# Nanobody design against a DinB family protein

The target was a DinB family protein from Actinomycetes.

Target sequence: MTEQFRVDPPTVADERAMLQGYLDFHRGTLLWKLSGLTDEQLVQRAVDPSSMSLIGLVRHMSEVEKYWFHRALAGHDSPPKYWSAEFPDGDFDHVDPAIVAEDLEDFRQIVKTSDALAANYALADTFLRPGQEPPHSLRYLYMHMIQEYARHNGHADLLRQRLDGATGE

Starting nanobody, numbered sequentially along the chain: QVQLQESGGGLVQPGGSLRLSCAASGSISGVLAFGWYRQAPGKQREPVAISFPGLPPTYAEPVKGRFTISRDNAQNKVYLQMNSLKPEDTAVYYCWLKSEGSIPRSWGQGTQVTVSS

Backbone model:
Amino acid sequence: MTEQFRVDPPTVADERAMLQGYLDFHRGTLLWKLSGLTDEQLVQRAVDPSSMSLIGLVRHMSEVEKYWFHRALAGHDSPPKYWSAEFPDGDFDHVDPAIVAEDLEDFRQIVKTSDALAANYALADTFLRPGQEPPHSLRYLYMHMIQEYARHNGHADLLRQRLDGATGE
Amino acid sequence: QVQLQESGGGLVQPGGSLRLSCAASGSISGVLAFGWYRQAPGKQREPVAISFPGLPPTYAEPVKGRFTISRDNAQNKVYLQMNSLKPEDTAVYYCWLKSEGSIPRSWGQGTQVTVSS
């Protein structure tokens, strides 16, 4: 597992920079929780009976990024990467040590694309989720993504502790 | 955790139609995917129809053209319209939802569909 670096969010900045900074902090925290572990550890379902693994959470957040930023906000045809009719939980169920490096690179590229797409919108701009009422704003999307990452980083904390005893945010 | 309850199953003759309904205990407007699976006696649960909002629905090959998945966000319901039913469609039908917070995803308890003369 490659070493990961986290950048703290700004303590004083405009709203856009604060939201981006907190989102980036949580994106970085998820990857940081994988640091120093083997690919075999990254695929372990360490908190029975949950199907969650550390790499599974990364794969899951790739799908959530694609849904919110690529499909909902930007309207791109960005089909699920790991979910399918045959494997609806393929993000968690189909983890494999042999593809961990690919999963991590794909997550980084998905995030990069999310940021590039979001840059075309103001925080107050609204969009309709597919088949969704009411409208959502980009401001809402940032807050929601921060919430989702924070919740899953809490899951990652427990997984990491079970794997090697490490604690901390 | 959203609880799901399927209904609308029953006994129908070959060539008939049924409309399955799945009531969710909470909002379904934020789900990442929804769908229907079925399980015939002695077989594994298999996909029937899946919708990833913003994309065309996907159907299992045996049901393509005969079944239609939909939802009603205001009523928190998912539907499966089943036309031209065949004996091989006999199974317990389950709806499911995939949300950002559901790991694993939510399943319903199922509704029996029996197609026989």

All structures and effects below came from computational prediction, and none was confirmed by experiment.

## CDR1 and CDR3 at the target surface

Trial 1 changed G to N at position 30 in CDR1 and E to P at position 100 in CDR3; predicted affinity decreased relative to the reference, the best design so far and here the starting nanobody. The binder's G30 had made a backbone hydrogen bond to target R129. Its E100 had hydrogen-bonded to target H60, W68, H144 and H152, while lying near the like-charged target E148. The variant could not be placed reliably, so neither mutation could be singled out.

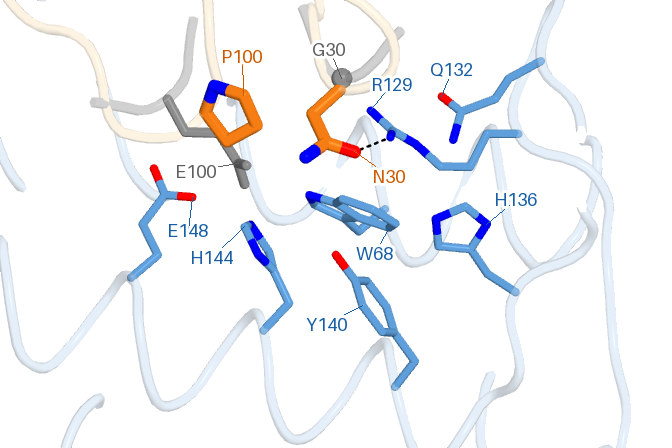
E to P at position 100 and G to N at position 30 near target W68, R129, H144 and E148, with old side chains gray, new ones orange and target residues blue. Here and below, any dashes link polar atoms that lie close in one sampled model; the text goes by what most predictions agree on, which may be fewer bonds.

## CDR3 and the target loop around D89

Trial 2 changed P to G at position 104 and R to S at position 105, which, according to the structural model, increased binding. The binder's R105 had formed a salt bridge with target D89; S105 instead hydrogen-bonded to it through both backbone and side chain. G104 only grazed the target, but binder A33 and W96 gained packing on target W83. A short hydroxyl side chain beside a flexible glycine may have let the loop settle closer. Both mutations entered the reference.

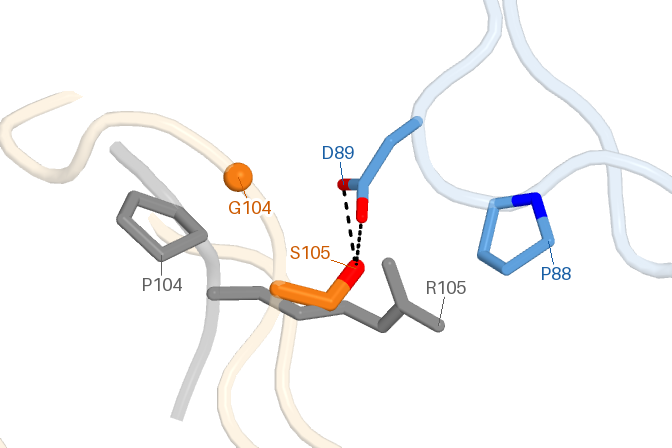
R to S at position 105 and P to G at position 104, beside target P88 and D89.

Trial 3 changed A to G at position 33 in CDR1 and S to V at position 105, a pair predicted to be detrimental to binding. Glycine gave up alanine's packing on target W83. Valine, which has no hydroxyl, rested on target P88 and lost the hydrogen bonds to D89. Either loss could have contributed.

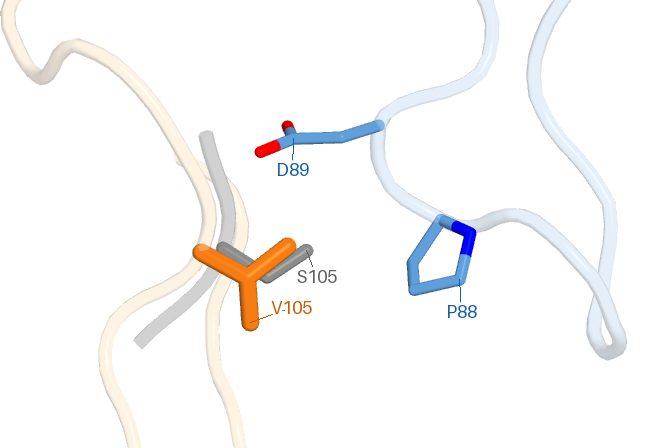
S to V at position 105, beside target P88 and D89.

Trial 4 changed G to A at position 104 and S to R at position 105, and the modelled interaction was weakened. Alanine made no lasting contact. Arginine restored the salt bridge to target D89, but serine's hydrogen bonds disappeared, as did packing by binder A33 and W96 on target W83. Close fit seemed to matter more here than opposite charge.

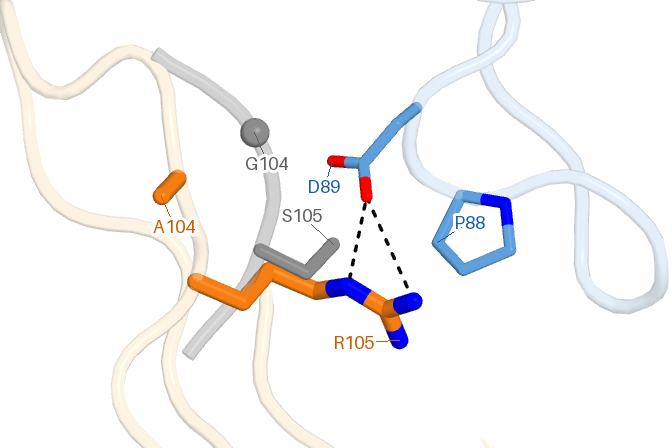
S to R at position 105 and G to A at position 104, beside target P88 and D89.

Trial 5 changed G to N at position 101 and S to M at position 105; predicted affinity fell below that of the reference. N101 gained a backbone hydrogen bond to target R151, which glycine had only brushed. Methionine lay against target P88 and D89 without hydrogen bonding. Three variants lacking S105 had now fared worse, suggesting a preference for serine, although each carried a second mutation.

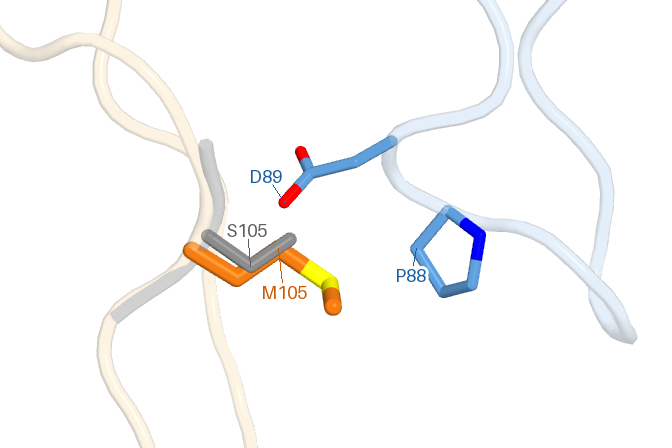
S to M at position 105, beside target P88 and D89.

## CDR2 and the neighboring loops

Trial 6 changed G to R at position 54 in CDR2 and S to Q at position 102 in CDR3, which, according to the model, left binding essentially unaffected. Glycine had hardly reached target P130, whereas arginine packed on target R71 and A72 and hydrogen-bonded to the A72 backbone. Glutamine, like serine, only skimmed target H60. The added contacts brought no evident benefit, perhaps because they put two positive charges together. The reference was retained.

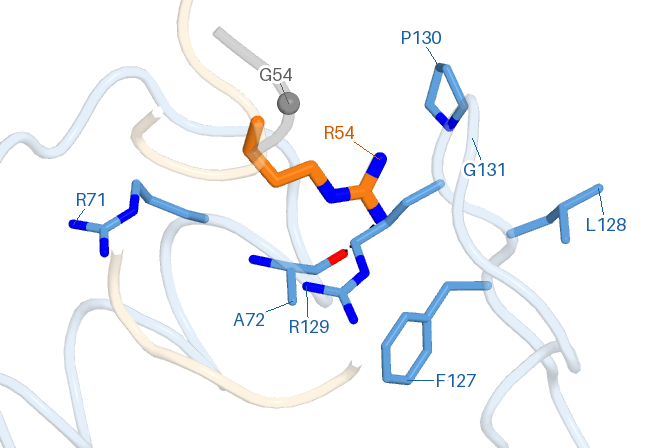
G to R at position 54, near target R71, A72 and P130.

Trial 7 changed F to L at position 52 in CDR2 and G to S at position 104, and the pair appeared inconsequential for predicted binding. Leucine covered target P80 and W83 as phenylalanine had, suggesting that an aromatic ring was unnecessary. S104 remained at the margin of target D89. Neither mutation was kept.

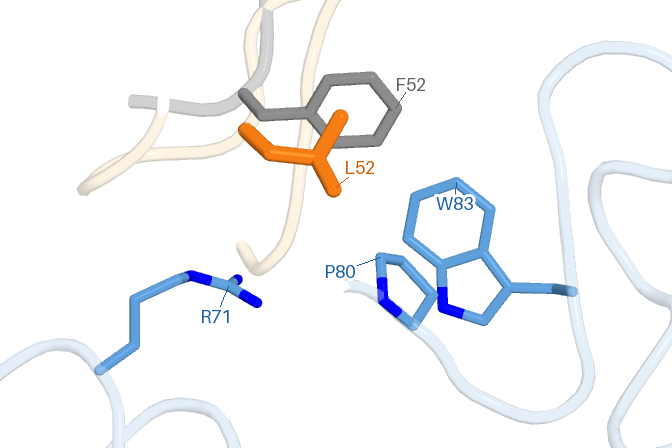
F to L at position 52, near target P80 and W83.

Trial 8 changed G to K at position 101 and I to Q at position 103, and the computed interaction was preserved at about the same strength. Lysine came near target E148 but formed no salt bridge. Glutamine retained isoleucine's packing on target M52 while losing that on F92, apparently at little net cost. The reference stood.

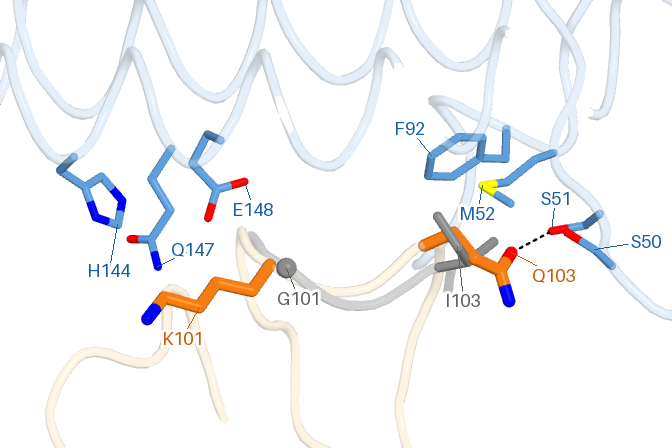
I to Q at position 103 and G to K at position 101, near target M52, F92 and E148.

Trial 9 changed G to W at position 54 and E to P at position 100; predicted affinity increased relative to the reference. Tryptophan spread its broad ring over target Y67, R71 and P130, where glycine had offered almost nothing. Proline gave up glutamate's hydrogen bonds and packed on target Y67, but also removed a negative charge from beside target E148. Better packing and relief of repulsion were both plausible explanations. Both mutations were carried forward, including the proline that had been part of the unfavorable pair in trial 1.

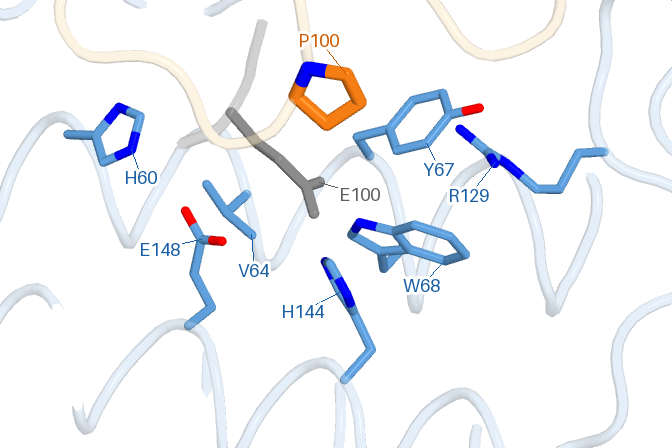
E to P at position 100, near target Y67, W68, H144 and E148.

Trial 10 changed G to S at position 30, W to L at position 54 and S to Q at position 105, which, according to the model, greatly decreased binding. The mutations replaced binder residues that had engaged target R129, the Y67 and R71 surface, and D89, respectively. No dependable pose emerged, so the loss could not be apportioned.

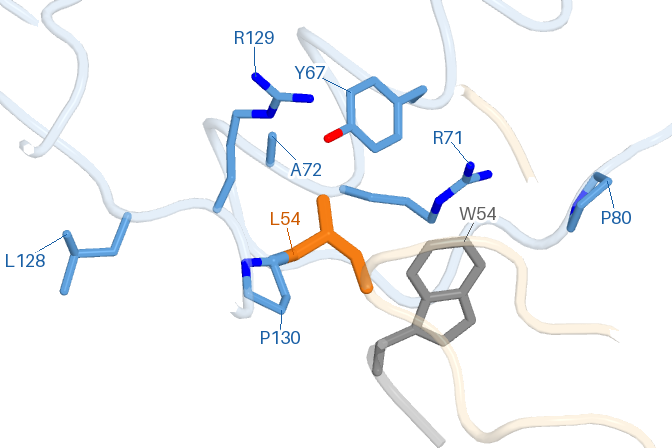
W to L at position 54, near target Y67, R71 and P130.

Trial 11 changed G to N at position 30, W to G at position 54 and P to A at position 56, a combination that appeared detrimental to predicted binding. N30 hydrogen-bonded to target R129, as glycine's backbone had, and position 56 made no persistent contact with either side chain. The clearest loss was tryptophan's packing on target Y67 and R71, consistent with a useful role for its large ring.

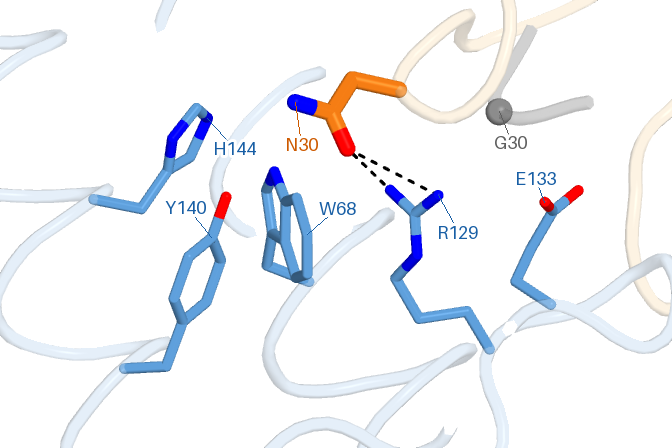
G to N at position 30, near target W68, R129 and Y140.

## The loops facing W83 and the target helices

Trial 12 changed K to Y at position 98 and S to G at position 105, both in CDR3, and the modelled interaction was severely weakened. The binder's K98 had packed on target W83, hydrogen-bonded to the P88 backbone and formed salt bridges with D89 and D91. The variant had no trustworthy pose. Removing both a positive charge and a hydroxyl from beside this acidic loop offered a likely explanation.

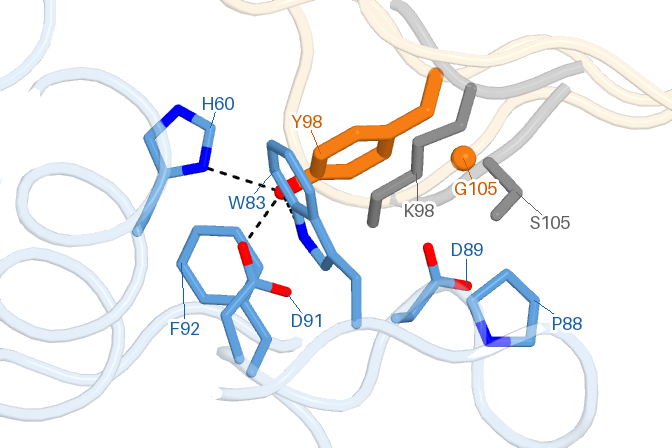
K to Y at position 98 and S to G at position 105, near target W83, D89 and D91.

Trial 13 changed A to K at position 33 and G to Y at position 101; predicted affinity dropped far below that of the reference. The binder's A33 had lightly touched target W83, and its G101 backbone had hydrogen-bonded to target R151. The new complex was too uncertain to interpret. Crowding was possible, although position 101 had accepted a long, flexible lysine in trial 8.

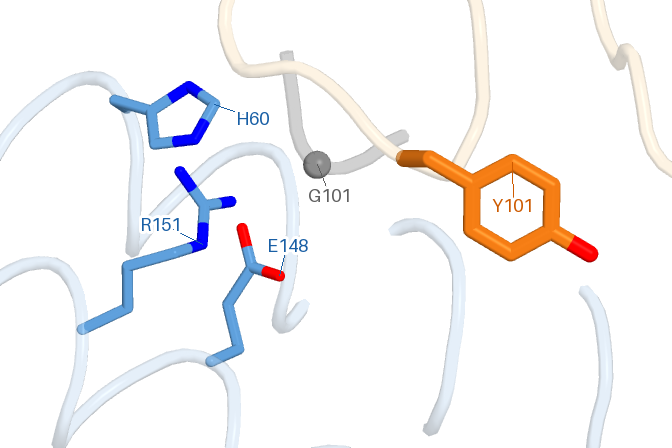
G to Y at position 101 near target H60, E148 and R151, with the variant laid onto the earlier design's pose.

Trial 14 changed G to N at position 30 and A to G at position 33, which, according to the model, increased binding. In place of glycine's backbone bond to target R129, asparagine packed on target W68 and H144 and hydrogen-bonded to H136 and Y140, partners well suited to an amide. G33 still only grazed target W83, while binder V31 and P53 gained contacts with target Y67. Both mutations joined the reference.

Each had previously appeared in unfavorable variants. N30 had now been combined with W54 and G33 for the first time, suggesting that its value depended on its neighbors.

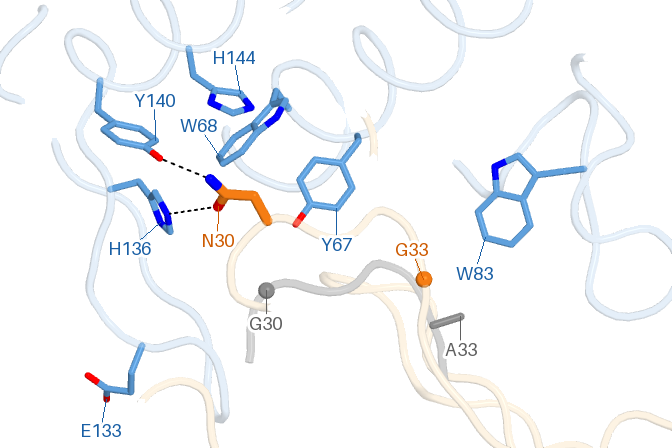
G to N at position 30 and A to G at position 33, near target W68, W83, H136 and Y140.

Trial 15 changed S to A at position 29 in CDR1, F to T at position 52 and G to S at position 101, a set that appeared beneficial to predicted binding. A29 stayed peripheral, and T52 kept the packing on target P80 but lost W83. S101 packed on target R151, and its backbone hydrogen bond went to target E148 where glycine's had gone to R151. That closer fit may have helped, but it was not tested alone. All three mutations entered the reference.

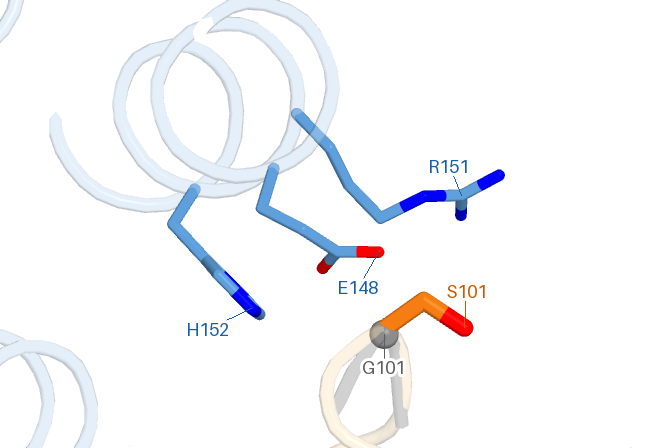
G to S at position 101, near target E148, R151 and H152.

Trial 16 changed S to D at position 102 and G to I at position 104, and the computed interaction was weakened. Both positions made only glancing contacts before and after, and aspartate formed no salt bridge with nearby target R151. Farther away, binder N30 lost its hydrogen bond to target H136, and binder V31 and W54 lost theirs to target Y67. The local contacts did not explain this, though a branched residue replacing glycine might have shifted the binding pose.

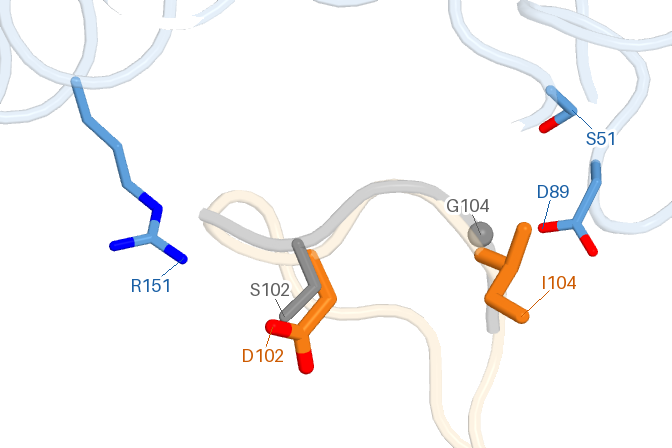
S to D at position 102 and G to I at position 104, near target S51, D89 and R151.

## The whole interface

The best design was that of trial 15, with a confidently modelled interface and predicted binding far better than at the start.

Final sequence: QVQLQESGGGLVQPGGSLRLSCAASGSIANVLGFGWYRQAPGKQREPVAISTPWLPPTYAEPVKGRFTISRDNAQNKVYLQMNSLKPEDTAVYYCWLKSPSSIGSSWGQGTQVTVSS

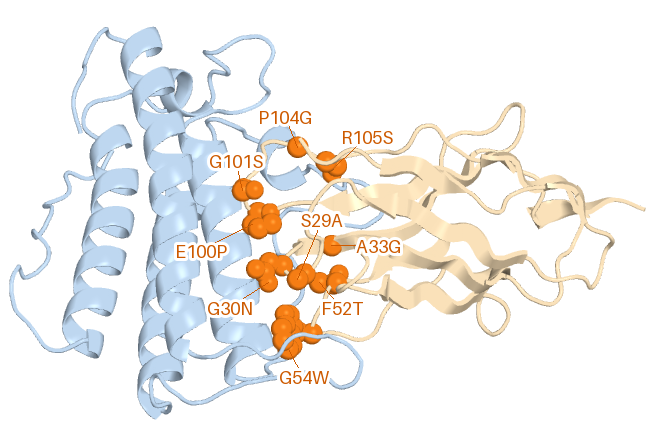
The final complex, with the target pale blue, the binder pale orange and side chains that differ from the start shown as orange spheres.

Because mutations were always tested together, the preferences at single positions remained inferences. At the target's acidic loop, the predictions favored a positive K98 on the binder, pairing with D89 and D91, and a small hydroxyl-bearing S105 hydrogen-bonding to D89. Every variant that replaced this serine fared worse. Neighboring position 104 was best kept as glycine, with serine tolerated.

On the target's helical face, the predictions favored a large aromatic W54 against Y67, R71 and A72, and an N30 amide reaching H136 and Y140 when accompanied by W54 and G33. Near target E148 and R151, they favored an uncharged P100 and a compact S101. Binder positions 52 and 103 tolerated some variety, while the unmutated Y37, P47, I50 and W96 supplied contacts along the target loop from W83 to P88.

The predictions argued against removing the ring at position 54, stripping the charge and hydroxyl from positions 98 and 105, or making positions 33 and 101 bulky together. Adding a charge near an oppositely charged target residue was not enough; the favored designs combined close packing with well-placed hydrogen bonds.